Engineer: The target is NrdH-redoxin from Lentibacillus: MSDQEVIVYTSENSEQCQSLLGKLNQWDIDYKQRNVTENREYLNELQEEGIYGTPATFVNKKVVLGNQVNKIKHALGMMDNYQSYSSFSK

The starting nanobody, numbered sequentially along its chain, is: EVQLVESGGGVVQPGGSLRLSCVASRITFSTSTMAWYRQTPGNQRDWLATIYSSGSPIYADSVKGRFTVSRDNAKNTVYLQMNSLRPEDTALYYCRDTTEAYWGQGTLVTVSS

Computed backbone of the complex, before any changes:
Amino acid sequence: MSDQEVIVYTSENSEQCQSLLGKLNQWDIDYKQRNVTENREYLNELQEEGIYGTPATFVNKKVVLGNQVNKIKHALGMMDNYQSYSSFSK
Amino acid sequence: EVQLVESGGGVVQPGGSLRLSCVASRITFSTSTMAWYRQTPGNQRDWLATIYSSGSPIYADSVKGRFTVSRDNAKNTVYLQMNSLRPEDTALYYCRDTTEAYWGQGTLVTVSS
């Protein structure tokens, strides 16, 4: 149904950020990147959400902190041998 | 309306070089993060390089050492210098504004003898 919006807040010169962006690119995810190193407004946006580190990935309204690849995959729906979710819904 | 227009593609022999250009019609180009991708028919787009507004680049391992991304903010232009081209580099090459998720229409590069 919905188009997913993926926004990734990143810092320059961060190995974790570079690794995460590499994975998103490898997965062909159409993300928006917010570079907090050169744009204070993006940093302020994170801090308003109580987040003080990068990378921070927003998939719609879900946030995943750090380079948590499996959590990001889940939020994107990429765990589509996705049997365990349907075993307990509600 | 944002437009990204790639140019510089063409036919080149293996081992040759090409420089691609991407001109952005955006007033905020100087704060945008830009990237290059390529795509062959029936395949996903492959990311090649990203360049931050600062001019700091990042490359995919597959092209590191052969491709160089650069930008000229005064001309709203990002470049991809491609050296030591191989037949597997044949693809449609796209410029992308990663900050706003806009895509260009692509420029074709063919590497063949």

Analyst: Every structure and every verdict on binding here comes from prediction, not measurement.

Engineer: What happens with T99Q, in the binder's CDR3?

Analyst: It ranks worse than the starting design. T99 only grazes the target's K32, Q33, R34 and Y42. With the longer glutamine, the binder cannot be placed reliably, so there are no new contacts to explain the drop. The starting design remains the incumbent.

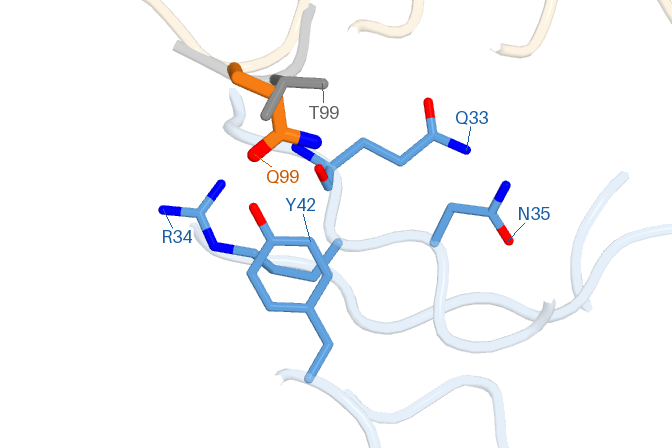
T99Q laid onto the earlier pose near target Q33, R34, N35 and Y42, with the old side chain gray, the new one orange and target residues blue. Only one of the repeated predictions is pictured each time, with dashes for its possible hydrogen bonds; the text counts only contacts that most of the models share.

Engineer: How does T33I, in CDR1, fare?

Analyst: This mutant ranks far better. Threonine makes only glancing contact with the target's Q33 and N35, whereas isoleucine rests against both. Elsewhere, the binder's E100 gains a salt bridge to target R34. The larger, nonpolar side chain probably fills the space better and may help seat CDR3. T33I is carried forward in the new incumbent.

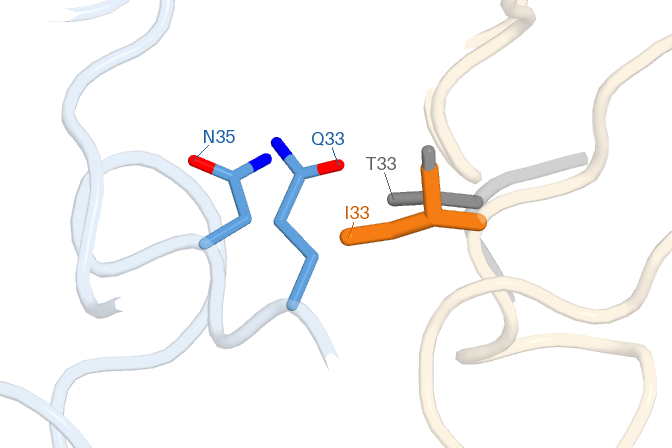
T33I beside target Q33 and N35.

Engineer: What about T99H on that background?

Analyst: It is predicted to bind far more weakly. In the incumbent, the backbone of T99 hydrogen-bonds to target R34. The histidine mutant has no trustworthy pose, so it is only an inference that the ring crowds this stretch of CDR3. Threonine stays.

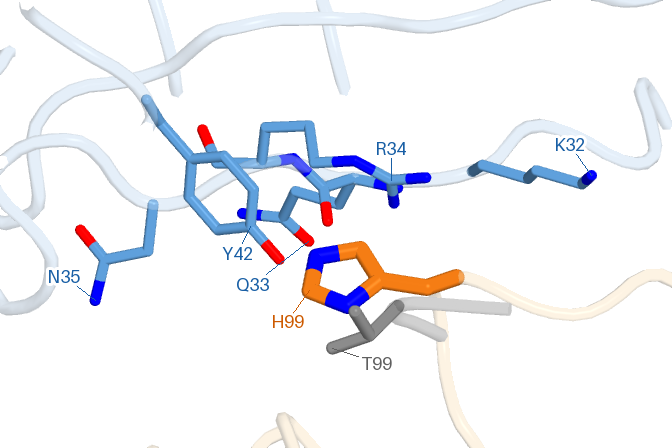
T99H overlaid on the earlier pose, with target K32, Q33, R34, N35 and Y42.

Engineer: And the neighboring CDR3 change, T98D?

Analyst: That is computed to be unfavorable, and it is dropped. T98 lies against the target's Y31 and Q33 and shares a backbone-to-backbone hydrogen bond with Q33. Aspartate keeps the bond but loses the packing. Shielding its charge from water without a salt bridge partner may carry a cost.

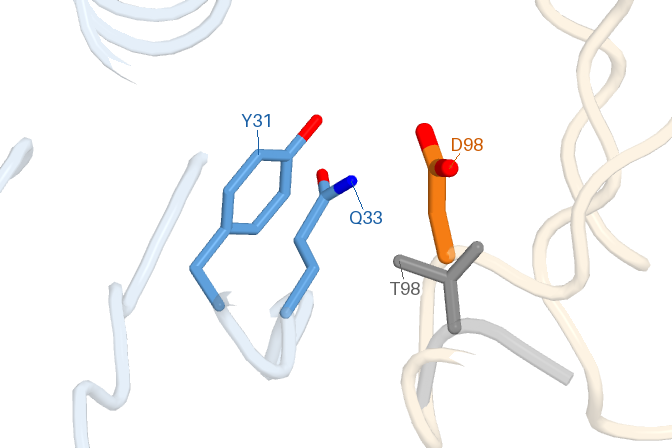
T98D next to target Y31 and Q33.

Engineer: In CDR2, what does Y52Q do?

Analyst: The mutant ranks far worse. Y52 packs against the target's E12 and N35 and hydrogen-bonds to Q33. Glutamine still meets E12 and forms a hydrogen bond to N35, but gives up the N35 packing and the Q33 bond. A flexible amide seems a poor substitute for the broad, rigid ring, and tyrosine is retained.

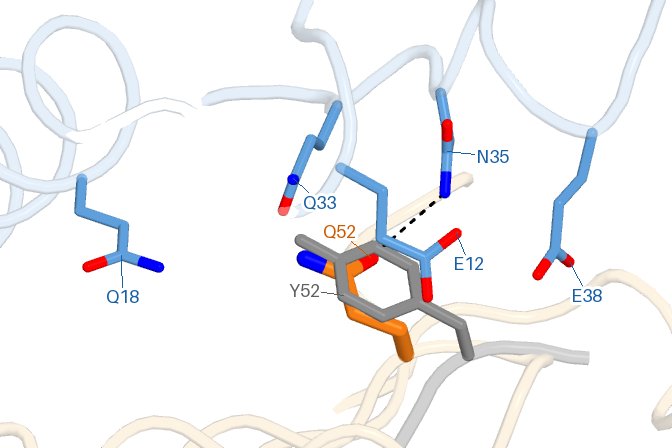
Y52Q among target E12, Q18, Q33, N35 and E38.

Engineer: How does R96N, in CDR3, compare?

Analyst: It is predicted to be severely damaging. R96 forms a salt bridge with target D30 and a hydrogen bond to the backbone of target Y31. Asparagine is neutral and much shorter, so it probably cannot replace these links, though the mutant's placement is too uncertain to inspect. The incumbent holds.

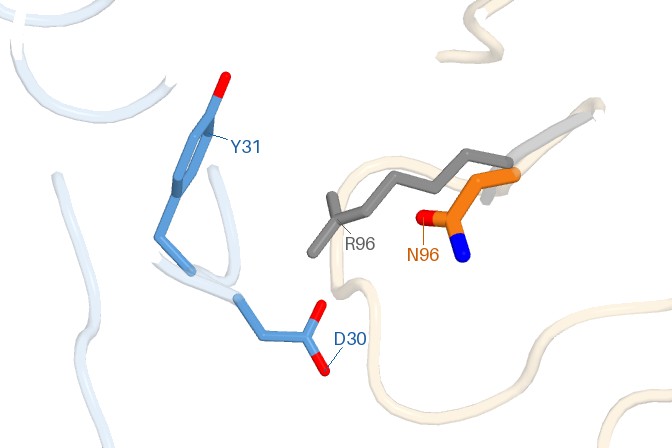
R96N superimposed on the earlier pose, with target D30 and Y31.

Engineer: What if the change is T99I?

Analyst: That ranks far worse and is discarded. No dependable pose emerges, leaving the fate of T99's backbone bond to target R34 unknown. Isoleucine branches like threonine but is larger and lacks the hydroxyl, which suggests that branching alone is not enough here.

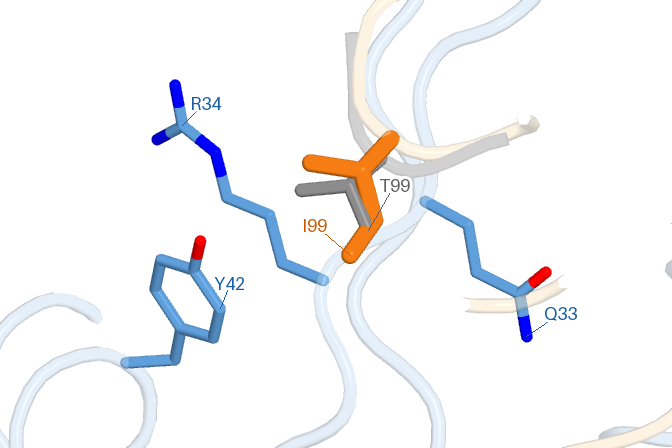
T99I with target Q33, R34 and Y42.

Engineer: Where does S53G, in CDR2, land?

Analyst: It ranks about the same, so the incumbent keeps serine. The hydrogen bond from S53 to target E38 dwindles to a faint contact with glycine, and binder T98 stops packing against target Q33. Apparently neither contact is essential in this setting.

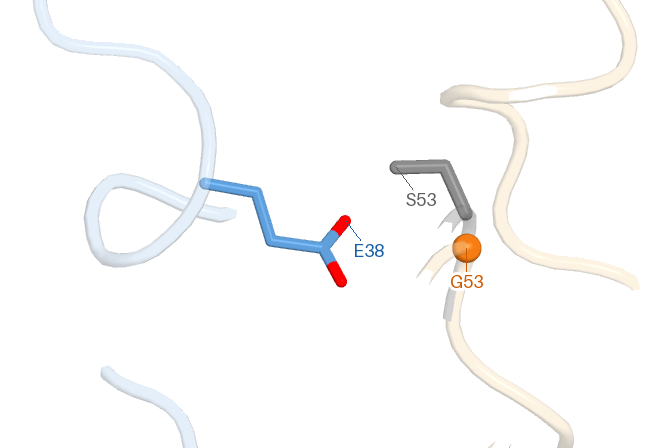
S53G opposite target E38.

Engineer: And I58L, farther along CDR2?

Analyst: The change is predicted to be tolerated, with no clear gain. Isoleucine just brushes target Q18, while leucine settles against it. Rearranging a hydrophobic side chain of the same size seems to add too little to matter, and the change is not adopted.

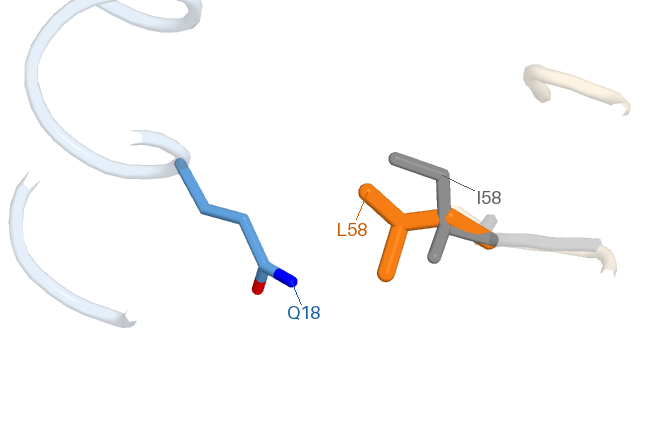
I58L alongside target Q18.

Engineer: What is the prediction for T99K?

Analyst: It is predicted to bind more weakly. Lysine skims the target's K32, Q33 and Y42, and the backbone bond to R34 disappears. The binder also loses T98's packing against Q33 and E100's salt bridge to R34. As with glutamine, histidine and isoleucine, a side chain larger than threonine may unsettle the loop. T99 remains.

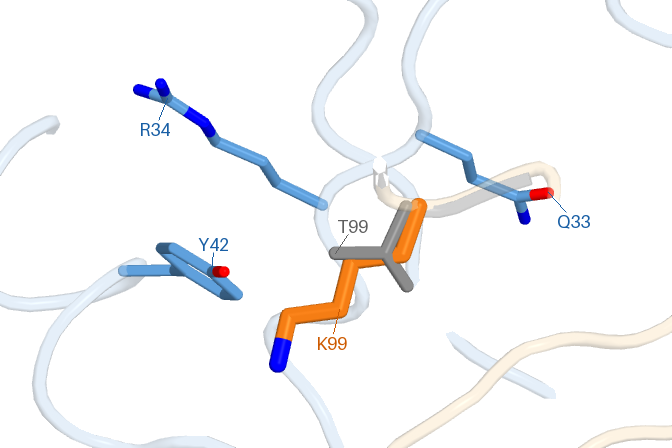
T99K near target Q33, R34 and Y42.

Engineer: How does R96V turn out?

Analyst: It is computed to be highly unfavorable, so arginine stays. No reliable arrangement of the complex is found. Valine has neither the charge to pair with target D30 nor a side-chain donor for the backbone of target Y31. Together with R96N, this points to a need for arginine's reach and charge.

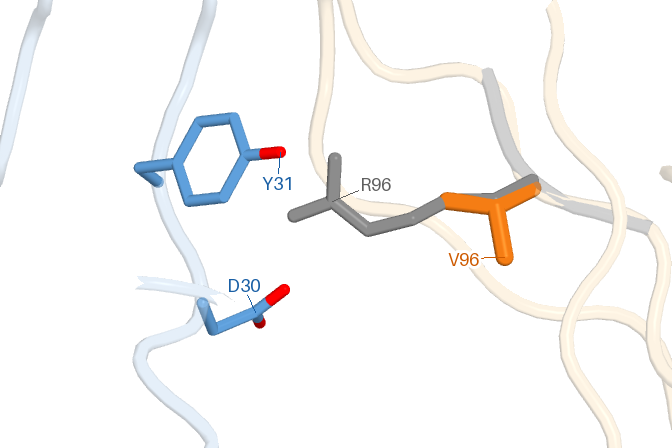
R96V placed on the earlier pose, beside target D30 and Y31.

Engineer: What does E100D do in CDR3?

Analyst: This mutant ranks about level with the incumbent. Aspartate is one methylene shorter than glutamate, yet it still forms the salt bridge to target R34. The flexible arginine can presumably accommodate either length. With nothing gained, E100 is kept.

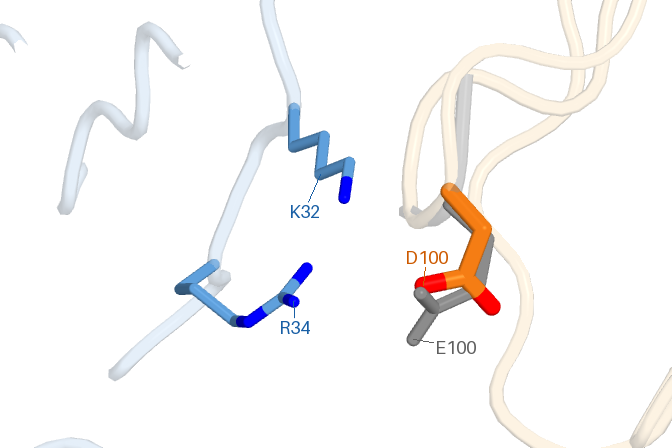
E100D facing target K32 and R34.

Engineer: And T98A?

Analyst: It ranks worse and is set aside. The backbone hydrogen bond with target Q33 survives, but threonine's packing against Y31 and Q33 does not. Alanine sheds both bulk and a polar group, and the contacts do not say which matters. The backbone bond alone appears insufficient.

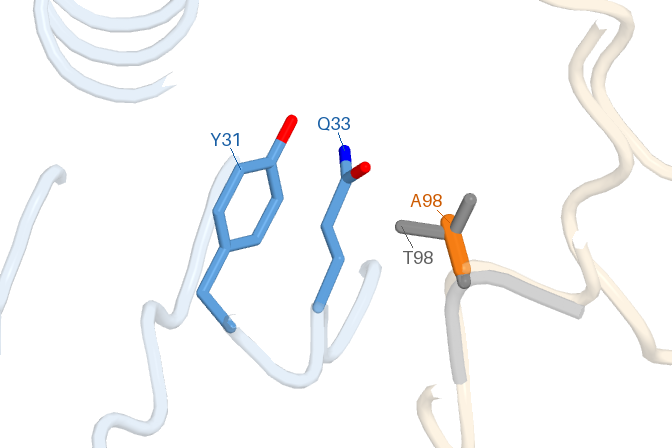
T98A with target Y31 and Q33.

Engineer: What comes of Y52V?

Analyst: Binding is predicted to be much weaker. Where tyrosine engages the target's E12, Q33 and N35, the valine mutant yields no credible pose. Valine is probably too short to span those residues. Neither a polar amide nor a small hydrophobe stands in for Y52, which stays.

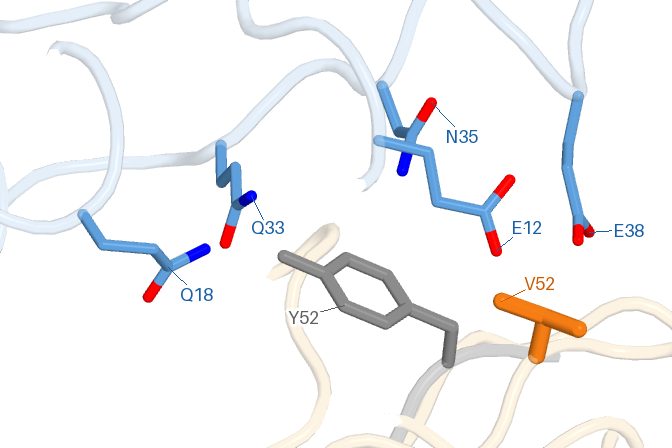
Y52V amid target E12, Q18, Q33, N35 and E38.

Engineer: How about E100A?

Analyst: That change is predicted to be very damaging, and it is rejected. The salt bridge to target R34 is gone, leaving alanine in marginal contact with target K32. Binder T99 also loses its backbone bond to R34. Since aspartate is tolerated, the negative charge looks like the important feature, perhaps holding the adjacent backbone in place too.

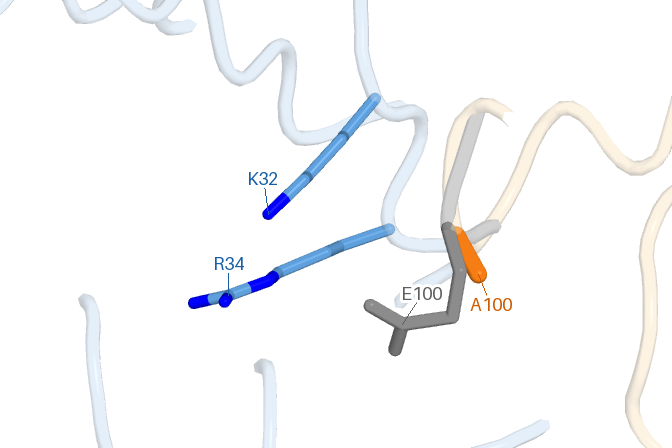
E100A near target K32 and R34.

Engineer: Back in CDR2, what is the effect of S54R?

Analyst: The ranking is essentially unchanged. S54 hydrogen-bonds to target E38 through both backbone and side chain. Arginine keeps the backbone bond, lies against E38 and forms a salt bridge with it. The cost of ordering and desolvating a long side chain may cancel that benefit. The incumbent stands.

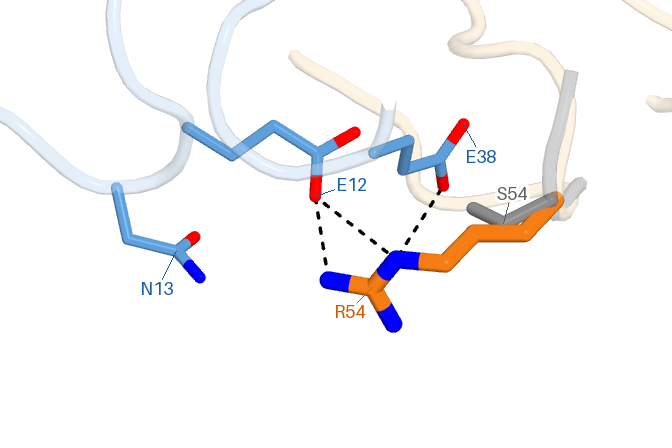
S54R with target E12, N13 and E38.

Engineer: What does T98N give?

Analyst: It ranks better and joins T33I in the new incumbent. Asparagine preserves the backbone bond with target Q33 but loses the packing against Y31 and Q33, just as aspartate and alanine do, so that loss cannot by itself decide the outcome. Binder Y37, in the framework, gains a hydrogen bond to target Y31, while binder Y52 loses its bond to Q33. A neutral polar side chain may suit the site, but the contacts do not fully explain the gain.

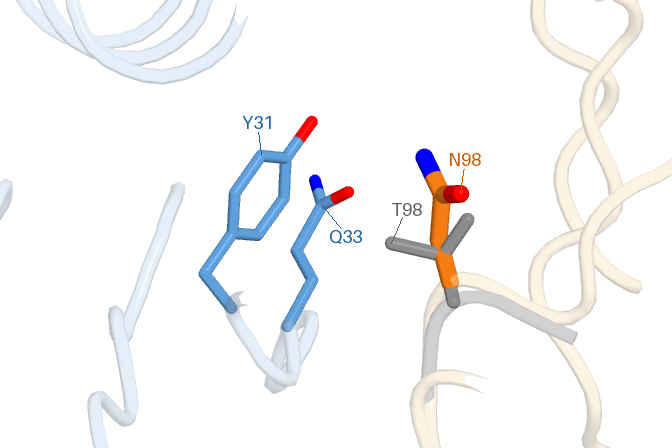
T98N beside target Y31 and Q33.

Engineer: From there, how does S53R fare?

Analyst: It is computed to be unfavorable. In place of serine's hydrogen bond to target E38, arginine makes a salt bridge, packs against that residue and bonds to its backbone. Binder N98 also gains a hydrogen bond to target Q33. However, binder E100 loses its salt bridge to R34, which may outweigh these additions. S53 is retained.

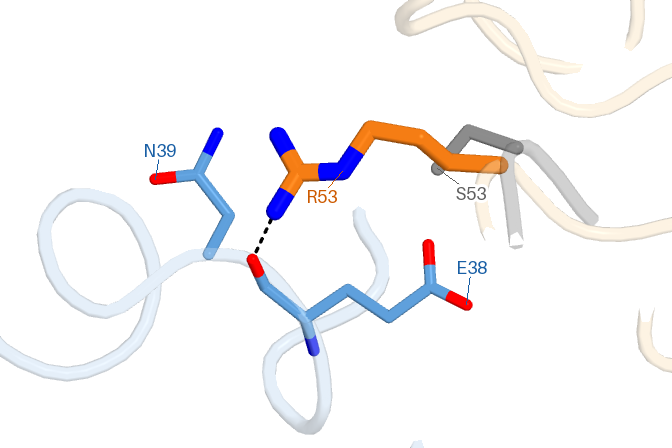
S53R next to target E38 and N39.

Engineer: And I58W?

Analyst: This mutant is predicted to bind more tightly and becomes the incumbent. I58 rests only against target Q18, whereas tryptophan covers N13, S14, E15 and Q18 and hydrogen-bonds to the backbone of E12. Binder Y52 regains its bond to Q33, and binder S54 and S56 gain bonds to E12. The broad indole, with its NH donor, seems to reach surface that isoleucine and leucine cannot.

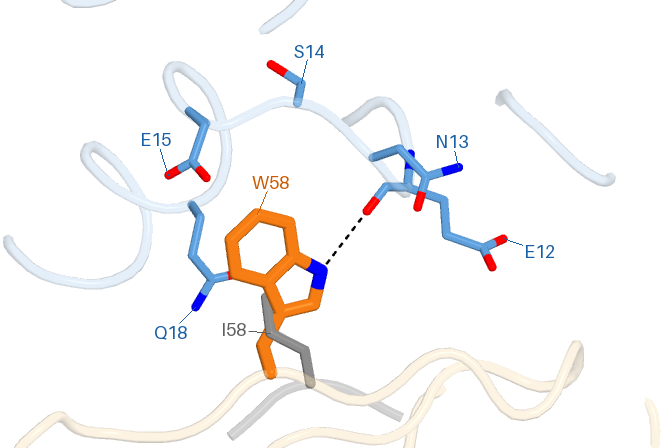
I58W against target E12, N13, S14, E15 and Q18.

Engineer: Which design is best overall?

Analyst: The one carrying T33I, I58W and T98N. It ranks far better than the start, and confidence in its predicted interface is moderate. Its sequence is: EVQLVESGGGVVQPGGSLRLSCVASRITFSTSIMAWYRQTPGNQRDWLATIYSSGSPWYADSVKGRFTVSRDNAKNTVYLQMNSLRPEDTALYYCRDNTEAYWGQGTLVTVSS

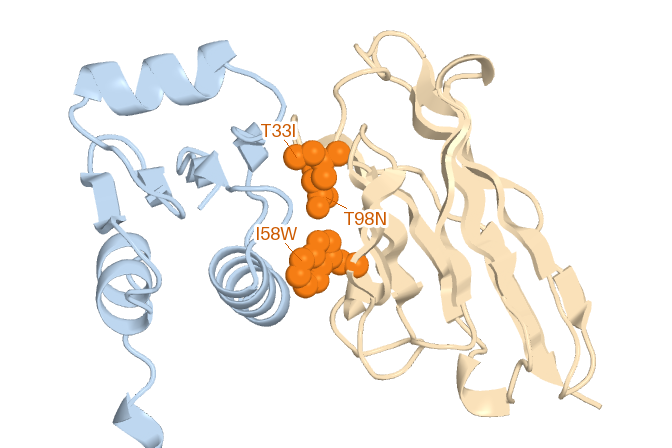
The whole final complex, with the target pale blue, the binder pale orange and side chains that differ from the start as orange spheres.

Engineer: What does this target want from a binder?

Analyst: The predictions favor a CDR3 that follows the target from D30 to R34 with a complementary charge at each end: arginine at binder position 96 for D30, and glutamate or aspartate at 100 for R34. Between them, positions 98 and 99 supply backbone hydrogen bonds. Of the residues tried, asparagine does best at 98 and threonine at 99.

They also favor isoleucine at 33 against target Q33 and N35, tyrosine at 52 across E12, Q33 and N35, and tryptophan at 58 over E12 to E15 and Q18. The binder's framework residues Y37, Q44, W47 and W103 contact target N25, D28 and D30, though no mutant tests them.

The predictions argue against removing either CDR3 charge, enlarging position 99, putting alanine or aspartate at 98, or giving up the ring at 52. Arginine facing target E38 brings no advantage at 54 and ranks worse at 53, so a new salt bridge is best judged by what happens across the whole interface.